The binder covers a patch of a CheY-like receiver domain from Roseobacteraceae that runs from the face of a helix, across exposed strand residues, and into the neighbouring loops. The binder is an antibody Fv. Every structure and effect here is predicted, and no binding measurement enters into it.

Target: MDNPRPLLGCLVLIVEDEPIISLDVAMTLETAGAEVLGPCYSAKSALDALDAVVKGRALHGAVIDVNLGGHTSEAVAKKLKKLSVPFVFHTGNIPVNGQVINGIDAPIVRKPSYPDELLQCVVGCVCQRS

Starting Fv: VH: EVQLQESGPSLVKPSQTLSLTCSVTGDSVTSRWWSWIRKFPGNKLEYMGYIFSGGDTLYHPSLKSRISITRDTSKNQYYLQLNSVTTEDTATYYCASYSSNVWGAGTTVTVSS VL: DIVLTQSPATLSVTPGDSVSLSCRASQSIGITLHWYQQKSHESPRLLIKYASMLMSGIPSRFSGSGSGTDFTLSINSVETEDFGMYFCQQSLGAHLTFGGGTKLEIK

Structure prediction before any mutation:
């Protein structure tokens, strides 16, 4: 709250296929000081971007949609876990009590959300990794 | 206000190493990602690579064997080295932020015997 | 590499005309398309980010639209300071590319 750019120096991946939502998320993170990778519109484009960046590079976090135009982001989420990159799910469908998305434990932000709500969740993930 | 200024030679001989400096003012060289971009005589723009805030780099695949981007935080500068240049490396070289919303003035480098 | 094809290569107009510049990507890039202006003897300037987000300080006569493969930069009522080169650039992947440019010139 006392840091106007809490994501300064961070690289954050966005995986979202809806253009308006992609823009809103990108603006939220960039206003907080982050550099944005993407937004990637599909699991394939996200995996390709990850392959190019994380070969010895620092990726600090990600915001990923669960459903990408009728396809799951599960492969992206699993790769992020393997790389120990923290991320949040950004989804319109919150799981029923205590369930995790695709067997993967990660913070969940409902869409639509206020920009501050998404930002606080992402900052919590990125800062905990330090 | 962030400002970028390129410096280095305007003429380099084939097979030599091109070395350029970008001086950063108004921000720390470690607070953003910085890039090198070049514009060829035919107005073609090419990202050469960039350096992340943590010091890691990403290079264009066609340059990967010849390029090095480094920085010196005490001087608030970052650098381009391009080895084994040919006349095809003649271009105007720019430093820029990763988002490319801040650009240096550019420096023209001619590779000629 | 993702190829960006800009058209037309040259657009000759009179101040006051409204124009549209096209950028087509060789594959879908979502909204990761950005527009730059470069006037003679100047460095490129970012006009529009993420296809449609107008950068601070850029006149409102500029606008952008599109997603996927087809993108448009529009200038409503061209002014004399608008003449120069316009480039699109994609950032879907780590290997960023520029289009070949459109020259906007006075008729």
């Amino acid at each position: 709250m006392d840091n106007p750019r809490p994501l300064l120096g961070c690289l954050v991946l966005i995986v979202e296929d809806e253009p308006i939502i992609s823009l809103d998320v990108a603006m939220t993170l960039e206003t907080a000081g982050a550099e944005v990778l993407g937004p990637c519109y599909s699991a394939k484009s996200a995996l390709d971007a990850l392959d190019a960046v994380v070969k010895g590079r620092a990726l600090h976090g990600a915001v990923i949609d669960v459903n990408l135009g009728g396809h799951t982001s599960e492969a992206v989420a699993k790769k992020l876990k393997k790389l120990s990159v923290p991320f949040v799910f950004h989804t319109g469908n919150i799981p029923v009590n205590g369930q995790v998305i695709n067997g993967i434990d990660a913070p969940i932000v409902r869409k639509p959300s206020y920009p501050d709500e998404l930002l606080q969740c992402v900052v919590g993930c990125v800062c905990q990794r330090s | 206000e962030v400002q970028l200024q390129e410096s280095g030679p305007s003429l380099v001989k084939p097979s030599q190493t091109l070395s350029l400096t970008c001086s950063v003012t108004g921000d720390s060289v470690t607070s953003r990602w910085w890039s090198w971009i070049r514009k060829f005589p035919g107005n073609k723009l090419e990202y050469m690579g960039y350096i992340f805030s943590g010091g890691d780099t990403l290079y264009h695949p066609s340059l990967k064997s010849r390029i090095s981007i480094t920085r010196d935080t005490s001087k608030n500068q970052y650098y381009l080295q391009l080895n084994s240049v040919t006349t095809e490396d003649t271009a105007t070289y720019y430093c820029a932020s990763y988002s490319s919303n801040v650009w240096g003035a550019g420096t023209t480098v001619t590779v000629s015997s | 590499d993702i190829v960006l094809t800009q058209s037309p290569a040259t657009l000759s107009v009179t101040p006051g005309d409204s124009v549209s510049l096209s950028c087509r990507a060789s594959q879908s890039i979502g909204i990761t398309l950005h527009w730059y202006q470069q006037k003679s003897h100047e460095s490129p300037r970012l006009l529009i980010k993420y296809a449609s987000m107008l950068m601070s300080g850029i006149p409102s006569r500029f606008s952008g639209s599109g997603s996927g493969t087809d993108f448009t930069l529009s200038i409503n009522s061209v002014e004399t300071e608008d003449f120069g080169m316009y480039f699109c650039q994609q950032s879907l992947g780590a290997h960023l590319t520029f289009g070949g440019g459109t020259k906007l010139e006075i008729k």

Numbering is sequential along each chain. Antibody residues are marked heavy or light, and the rest belong to the target. At the outset, the light chain lies against the helix from P19 to E30 and the loop from G38 to Y41, while the heavy chain reaches G9, L11 and G56. Each mutant is compared with the parent sequence, meaning the best design so far.

## Light G30D and T32I

Predicted engagement of the target falls sharply with light G30D and T32I. In CDR-L1, light G30 only grazes Y41, while light T32 rests on G38 and P39. The mutant has no reliable pose, so the loss cannot be assigned to either swap.

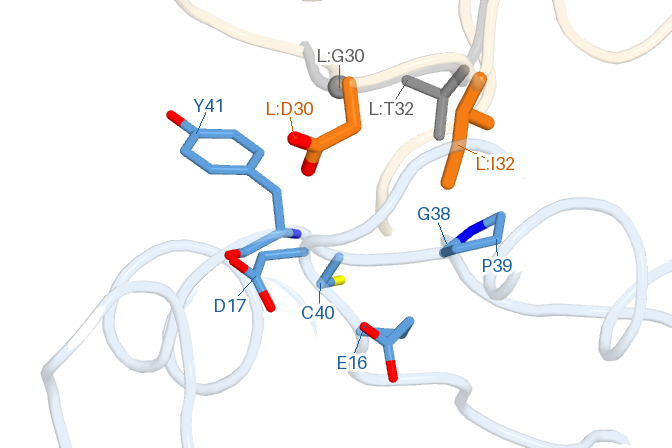
Light G30D and T32I overlaid on the parent pose near target E16, D17 and G38 to Y41, with old side chains gray, new ones orange and target residues blue. Only one of the repeated predictions is pictured each time, with dashes for its possible hydrogen bonds; the text goes by what most predictions agree on, which may be fewer bonds.

## Heavy D56T and light G30D

With heavy D56T and light G30D in place, the Fv is expected to bind far worse. Heavy D56, in CDR-H2, lies against target G56 in the parent, but again no dependable pose emerges. The shared light G30D is a natural suspect, though it is never tested alone.

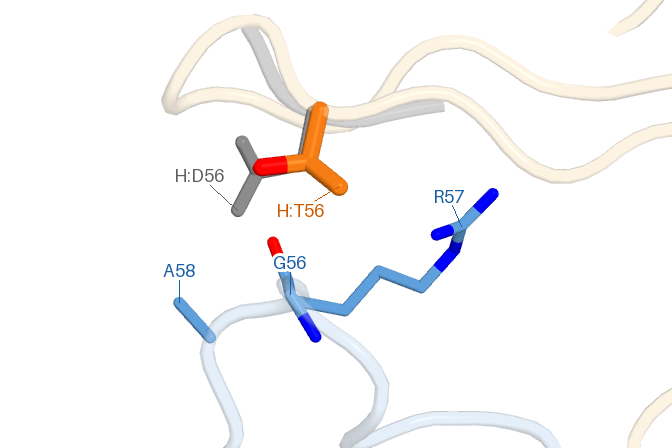
Heavy D56T overlaid on the parent pose beside target G56, R57 and A58.

## Heavy T57L and Y98R

Heavy T57L with Y98R leaves the Fv better able to bind, by prediction. Heavy 57 makes no consistent contact as either residue. In CDR-H3, heavy Y98 merely brushes E35 and V36, whereas arginine forms a salt bridge with E35 and hydrogen-bonds to the V36 backbone. That suggests arginine is responsible, and both swaps enter the parent sequence.

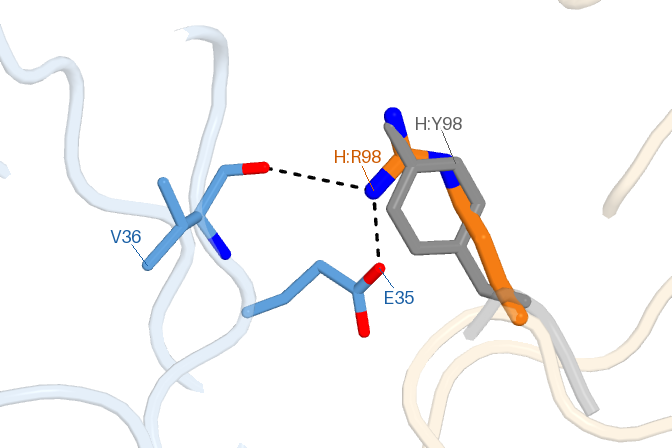
Heavy Y98R beside target E35 and V36.

## Heavy R98F

The heavy R98F mutant is modelled as associating far less readily than the parent. Phenylalanine leans on E35 but can supply neither the salt bridge nor the backbone hydrogen bond. Heavy D56 gains packing on target G56, which apparently does little to compensate.

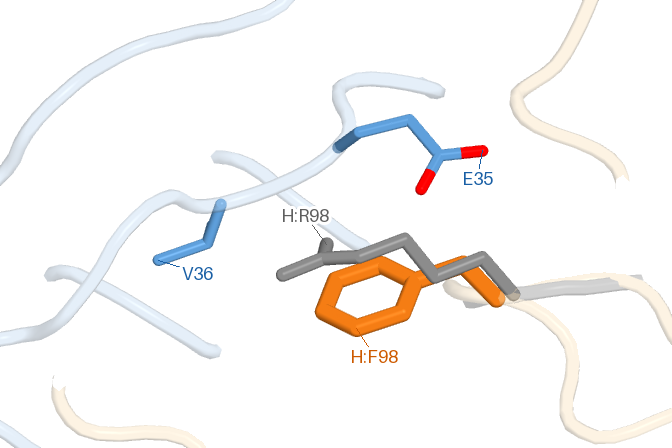
Heavy R98F beside target E35 and V36.

## Light Y50R

Computed engagement drops steeply with light Y50R. This CDR-L2 tyrosine sits against L23, A26, E30 and P39, and hydrogen-bonds to E30. Arginine could in principle pair with E30, but no trustworthy pose results, probably because it replaces the ring's broad packing surface poorly.

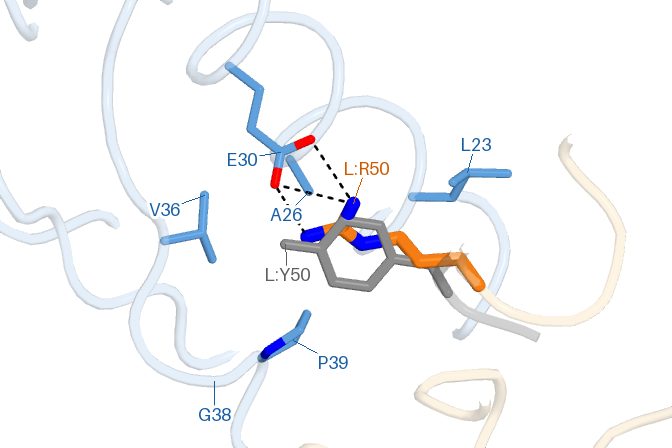
Light Y50R among target L23, A26, E30, V36, G38 and P39.

## Light Y50N

With light Y50N, predicted binding is also much worse, and the pose is uncertain. Asparagine can form hydrogen bonds, but it is presumably too short and polar to span the gap between the helix and P39.

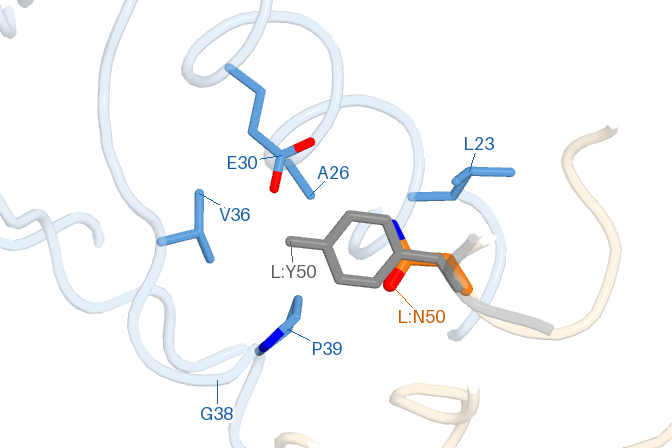
Light Y50N overlaid on the parent pose among target L23, A26, E30, V36, G38 and P39.

## Light T32S

Light T32S is expected to leave the Fv less able to bind. Serine trades threonine's packing on G38 and P39 for hydrogen bonds to their backbone, and heavy S31 picks up a main-chain bond to G9. The methyl group's fit seems to be worth more than these new bonds.

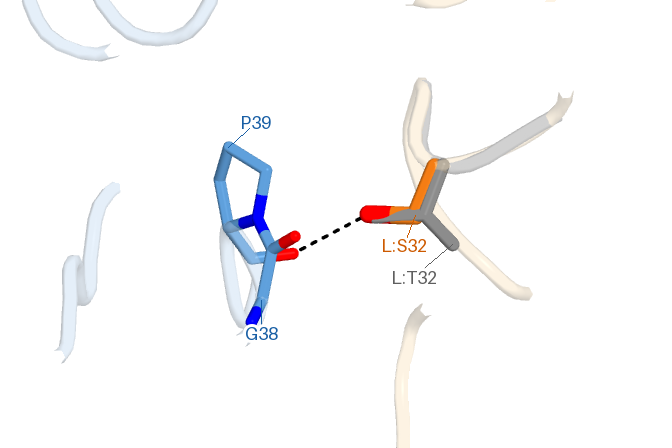
Light T32S beside target G38 and P39.

## Light Y50L

The light Y50L mutant associates less readily in the prediction. Leucine holds on to L23 but gives up A26, P39 and both interactions with E30. The loss is milder than with arginine or asparagine, suggesting that hydrophobic packing does part of tyrosine's job.

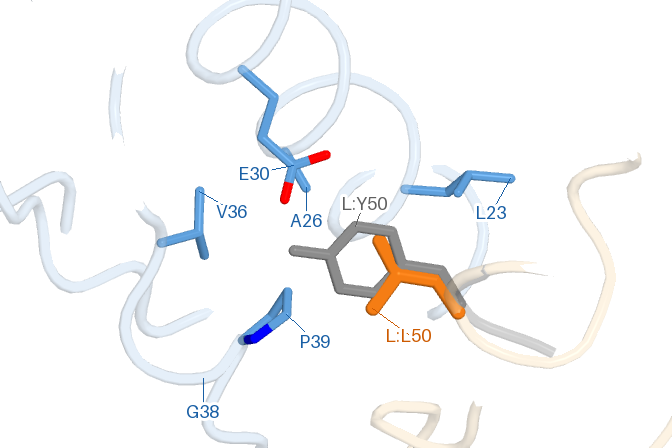
Light Y50L among target L23, A26, E30, V36, G38 and P39.

## Light I31L and G93F

Modelled engagement weakens greatly with light I31L and G93F. Leucine keeps P19 and L23 but loses isoleucine's contact with S22. In CDR-L3, glycine only skims L37 and A49; phenylalanine presses on D48 and A49, while neighbouring light L92 loses S45. The ring may displace the loop, but the two swaps cannot be separated.

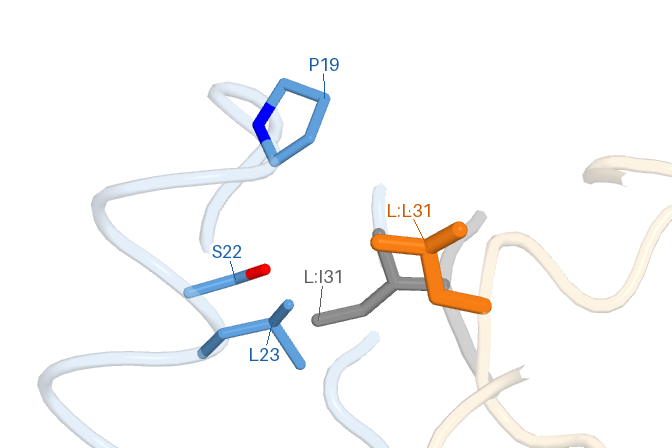
Light I31L beside target P19, S22 and L23.

## Light S91Y

With light S91Y, the Fv is predicted to bind much worse. This CDR-L3 serine just reaches G38, and tyrosine just reaches V36 instead. Such faint contacts do not explain so large a loss, though there may be little room for a ring.

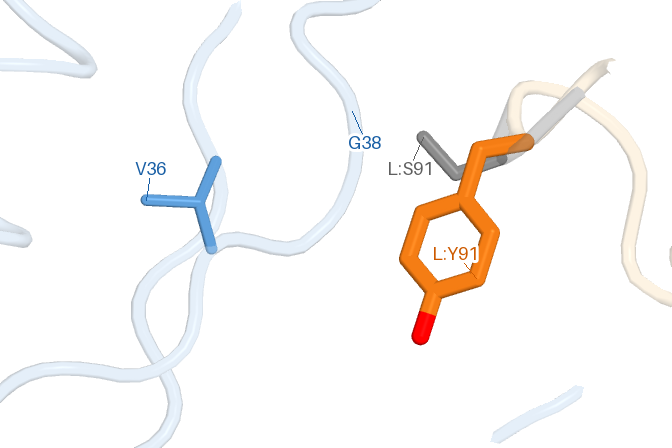
Light S91Y near target V36 and G38.

## Heavy D56G and R98Y

Heavy D56G with R98Y leaves the Fv less able to bind, as computed. Heavy 56 exchanges marginal contact with R57 and A58 for marginal contact with target G56. Tyrosine only brushes E35, V36 and L37, forfeiting both of arginine's polar interactions. That fits the heavy R98F result, although the glycine may contribute.

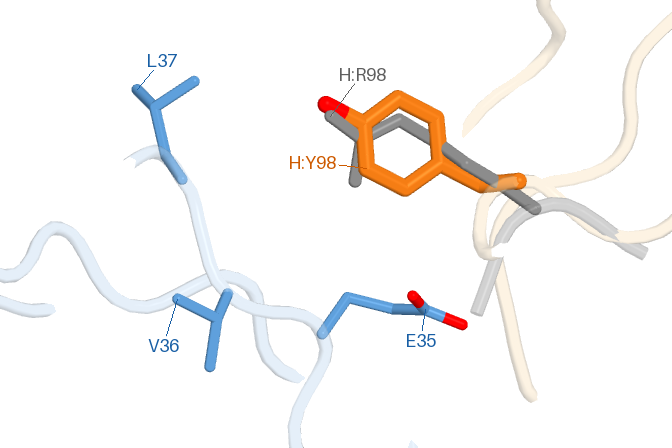
Heavy R98Y beside target E35, V36 and L37.

## Light S91G

The light S91G mutant is expected to associate less readily. Glycine grazes G38 just as serine does, so the contacts offer no explanation. With both a larger and a smaller residue faring worse, serine may be helping to shape CDR-L3.

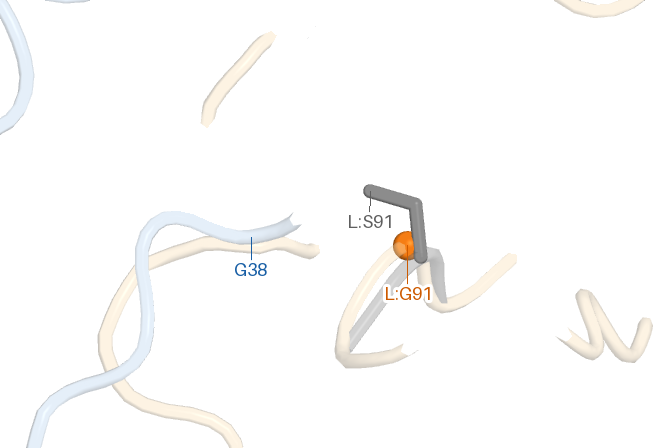
Light S91G near target G38.

## Light L92I

Predicted engagement declines with light L92I. Leucine fits against C40, Y41 and S45, while isoleucine retains only C40 and Y41. Branching nearer the backbone probably costs it the reach to S45.

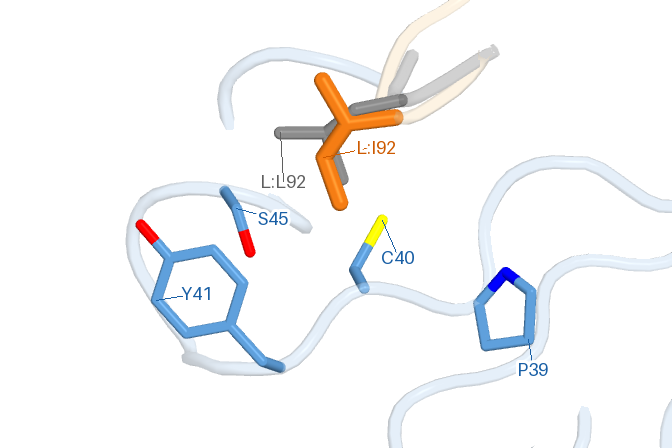
Light L92I near target P39, C40, Y41 and S45.

## Heavy S99N

With heavy S99N, the Fv is expected to bind about as well as before. This CDR-H3 serine hardly meets E35, whereas asparagine lies against it and donates a hydrogen bond. Desolvating the amide may cancel that gain, and the parent keeps serine.

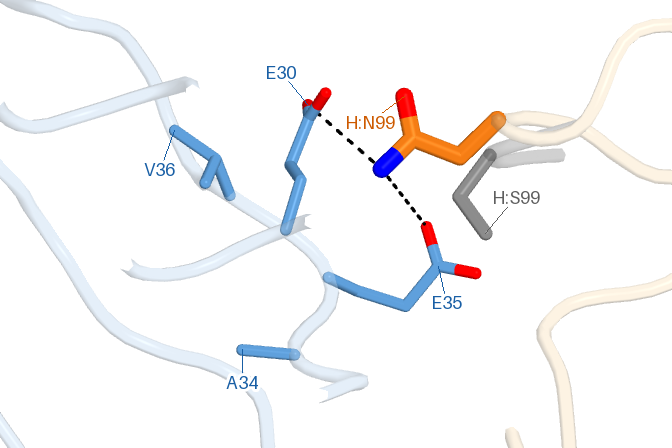
Heavy S99N near target E30, A34, E35 and V36.

## Heavy W33S

Heavy W33S is predicted to leave the Fv better able to bind. The CDR-H1 tryptophan rests on L11 and E35, whereas serine hydrogen-bonds to E35 through both side chain and backbone. Heavy F52 now covers L11, and heavy S31 contacts L8 and forms a main-chain bond with G9. Removing the bulky ring seems to let the loops settle closer, and the swap joins the parent sequence.

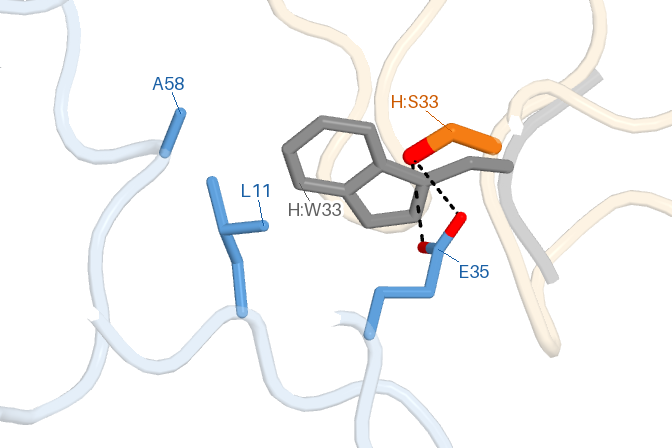
Heavy W33S near target L11, E35 and A58.

## Heavy R98L

The heavy R98L mutant associates far less readily by prediction, and has no reliable pose. In this parent, arginine's remaining contact is its hydrogen bond to the V36 backbone, which a leucine side chain cannot make. Arginine thus seems to matter even without the salt bridge.

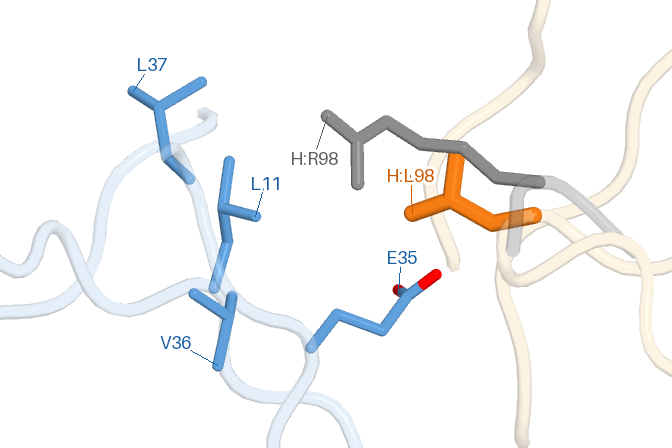
Heavy R98L overlaid on the parent pose near target L11, E35, V36 and L37.

## What the target wants

The best design carries heavy W33S, T57L and Y98R, with the light chain unchanged. It is predicted to bind far better than the starting Fv, through a confidently modelled interface.

Final Fv: VH: EVQLQESGPSLVKPSQTLSLTCSVTGDSVTSRSWSWIRKFPGNKLEYMGYIFSGGDLLYHPSLKSRISITRDTSKNQYYLQLNSVTTEDTATYYCASRSSNVWGAGTTVTVSS VL: DIVLTQSPATLSVTPGDSVSLSCRASQSIGITLHWYQQKSHESPRLLIKYASMLMSGIPSRFSGSGSGTDFTLSINSVETEDFGMYFCQQSLGAHLTFGGGTKLEIK

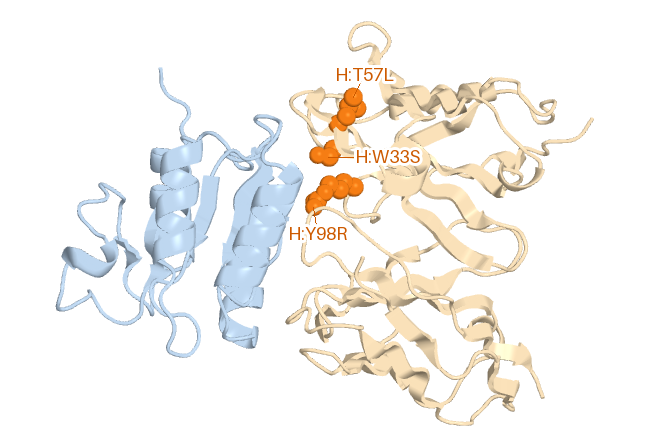
The final complex, with the target pale blue, the binder pale orange and the changed side chains as orange spheres.

Around E35 and V36, the predictions favor well-placed hydrogen-bond donors: a small serine at heavy 33 and a long arginine at heavy 98, with heavy F52 covering L11 nearby. Aromatic or aliphatic residues at heavy 98 are best avoided.

On the helix and adjoining loop, they favor close packing. Light Y50 supplies a ring for L23, A26 and P39 and a hydroxyl for E30, which also pairs with light K49. Light I31 and M53 flank L23, light T32 fits G38 and P39, and light L92 spans C40, Y41 and S45. Even conservative swaps at light 32 and 92 lose ground, light 91 prefers serine to either tyrosine or glycine, and light G30D remains suspect. Extra hydrogen bonds alone are not enough for this surface, least of all where they replace a snug fit.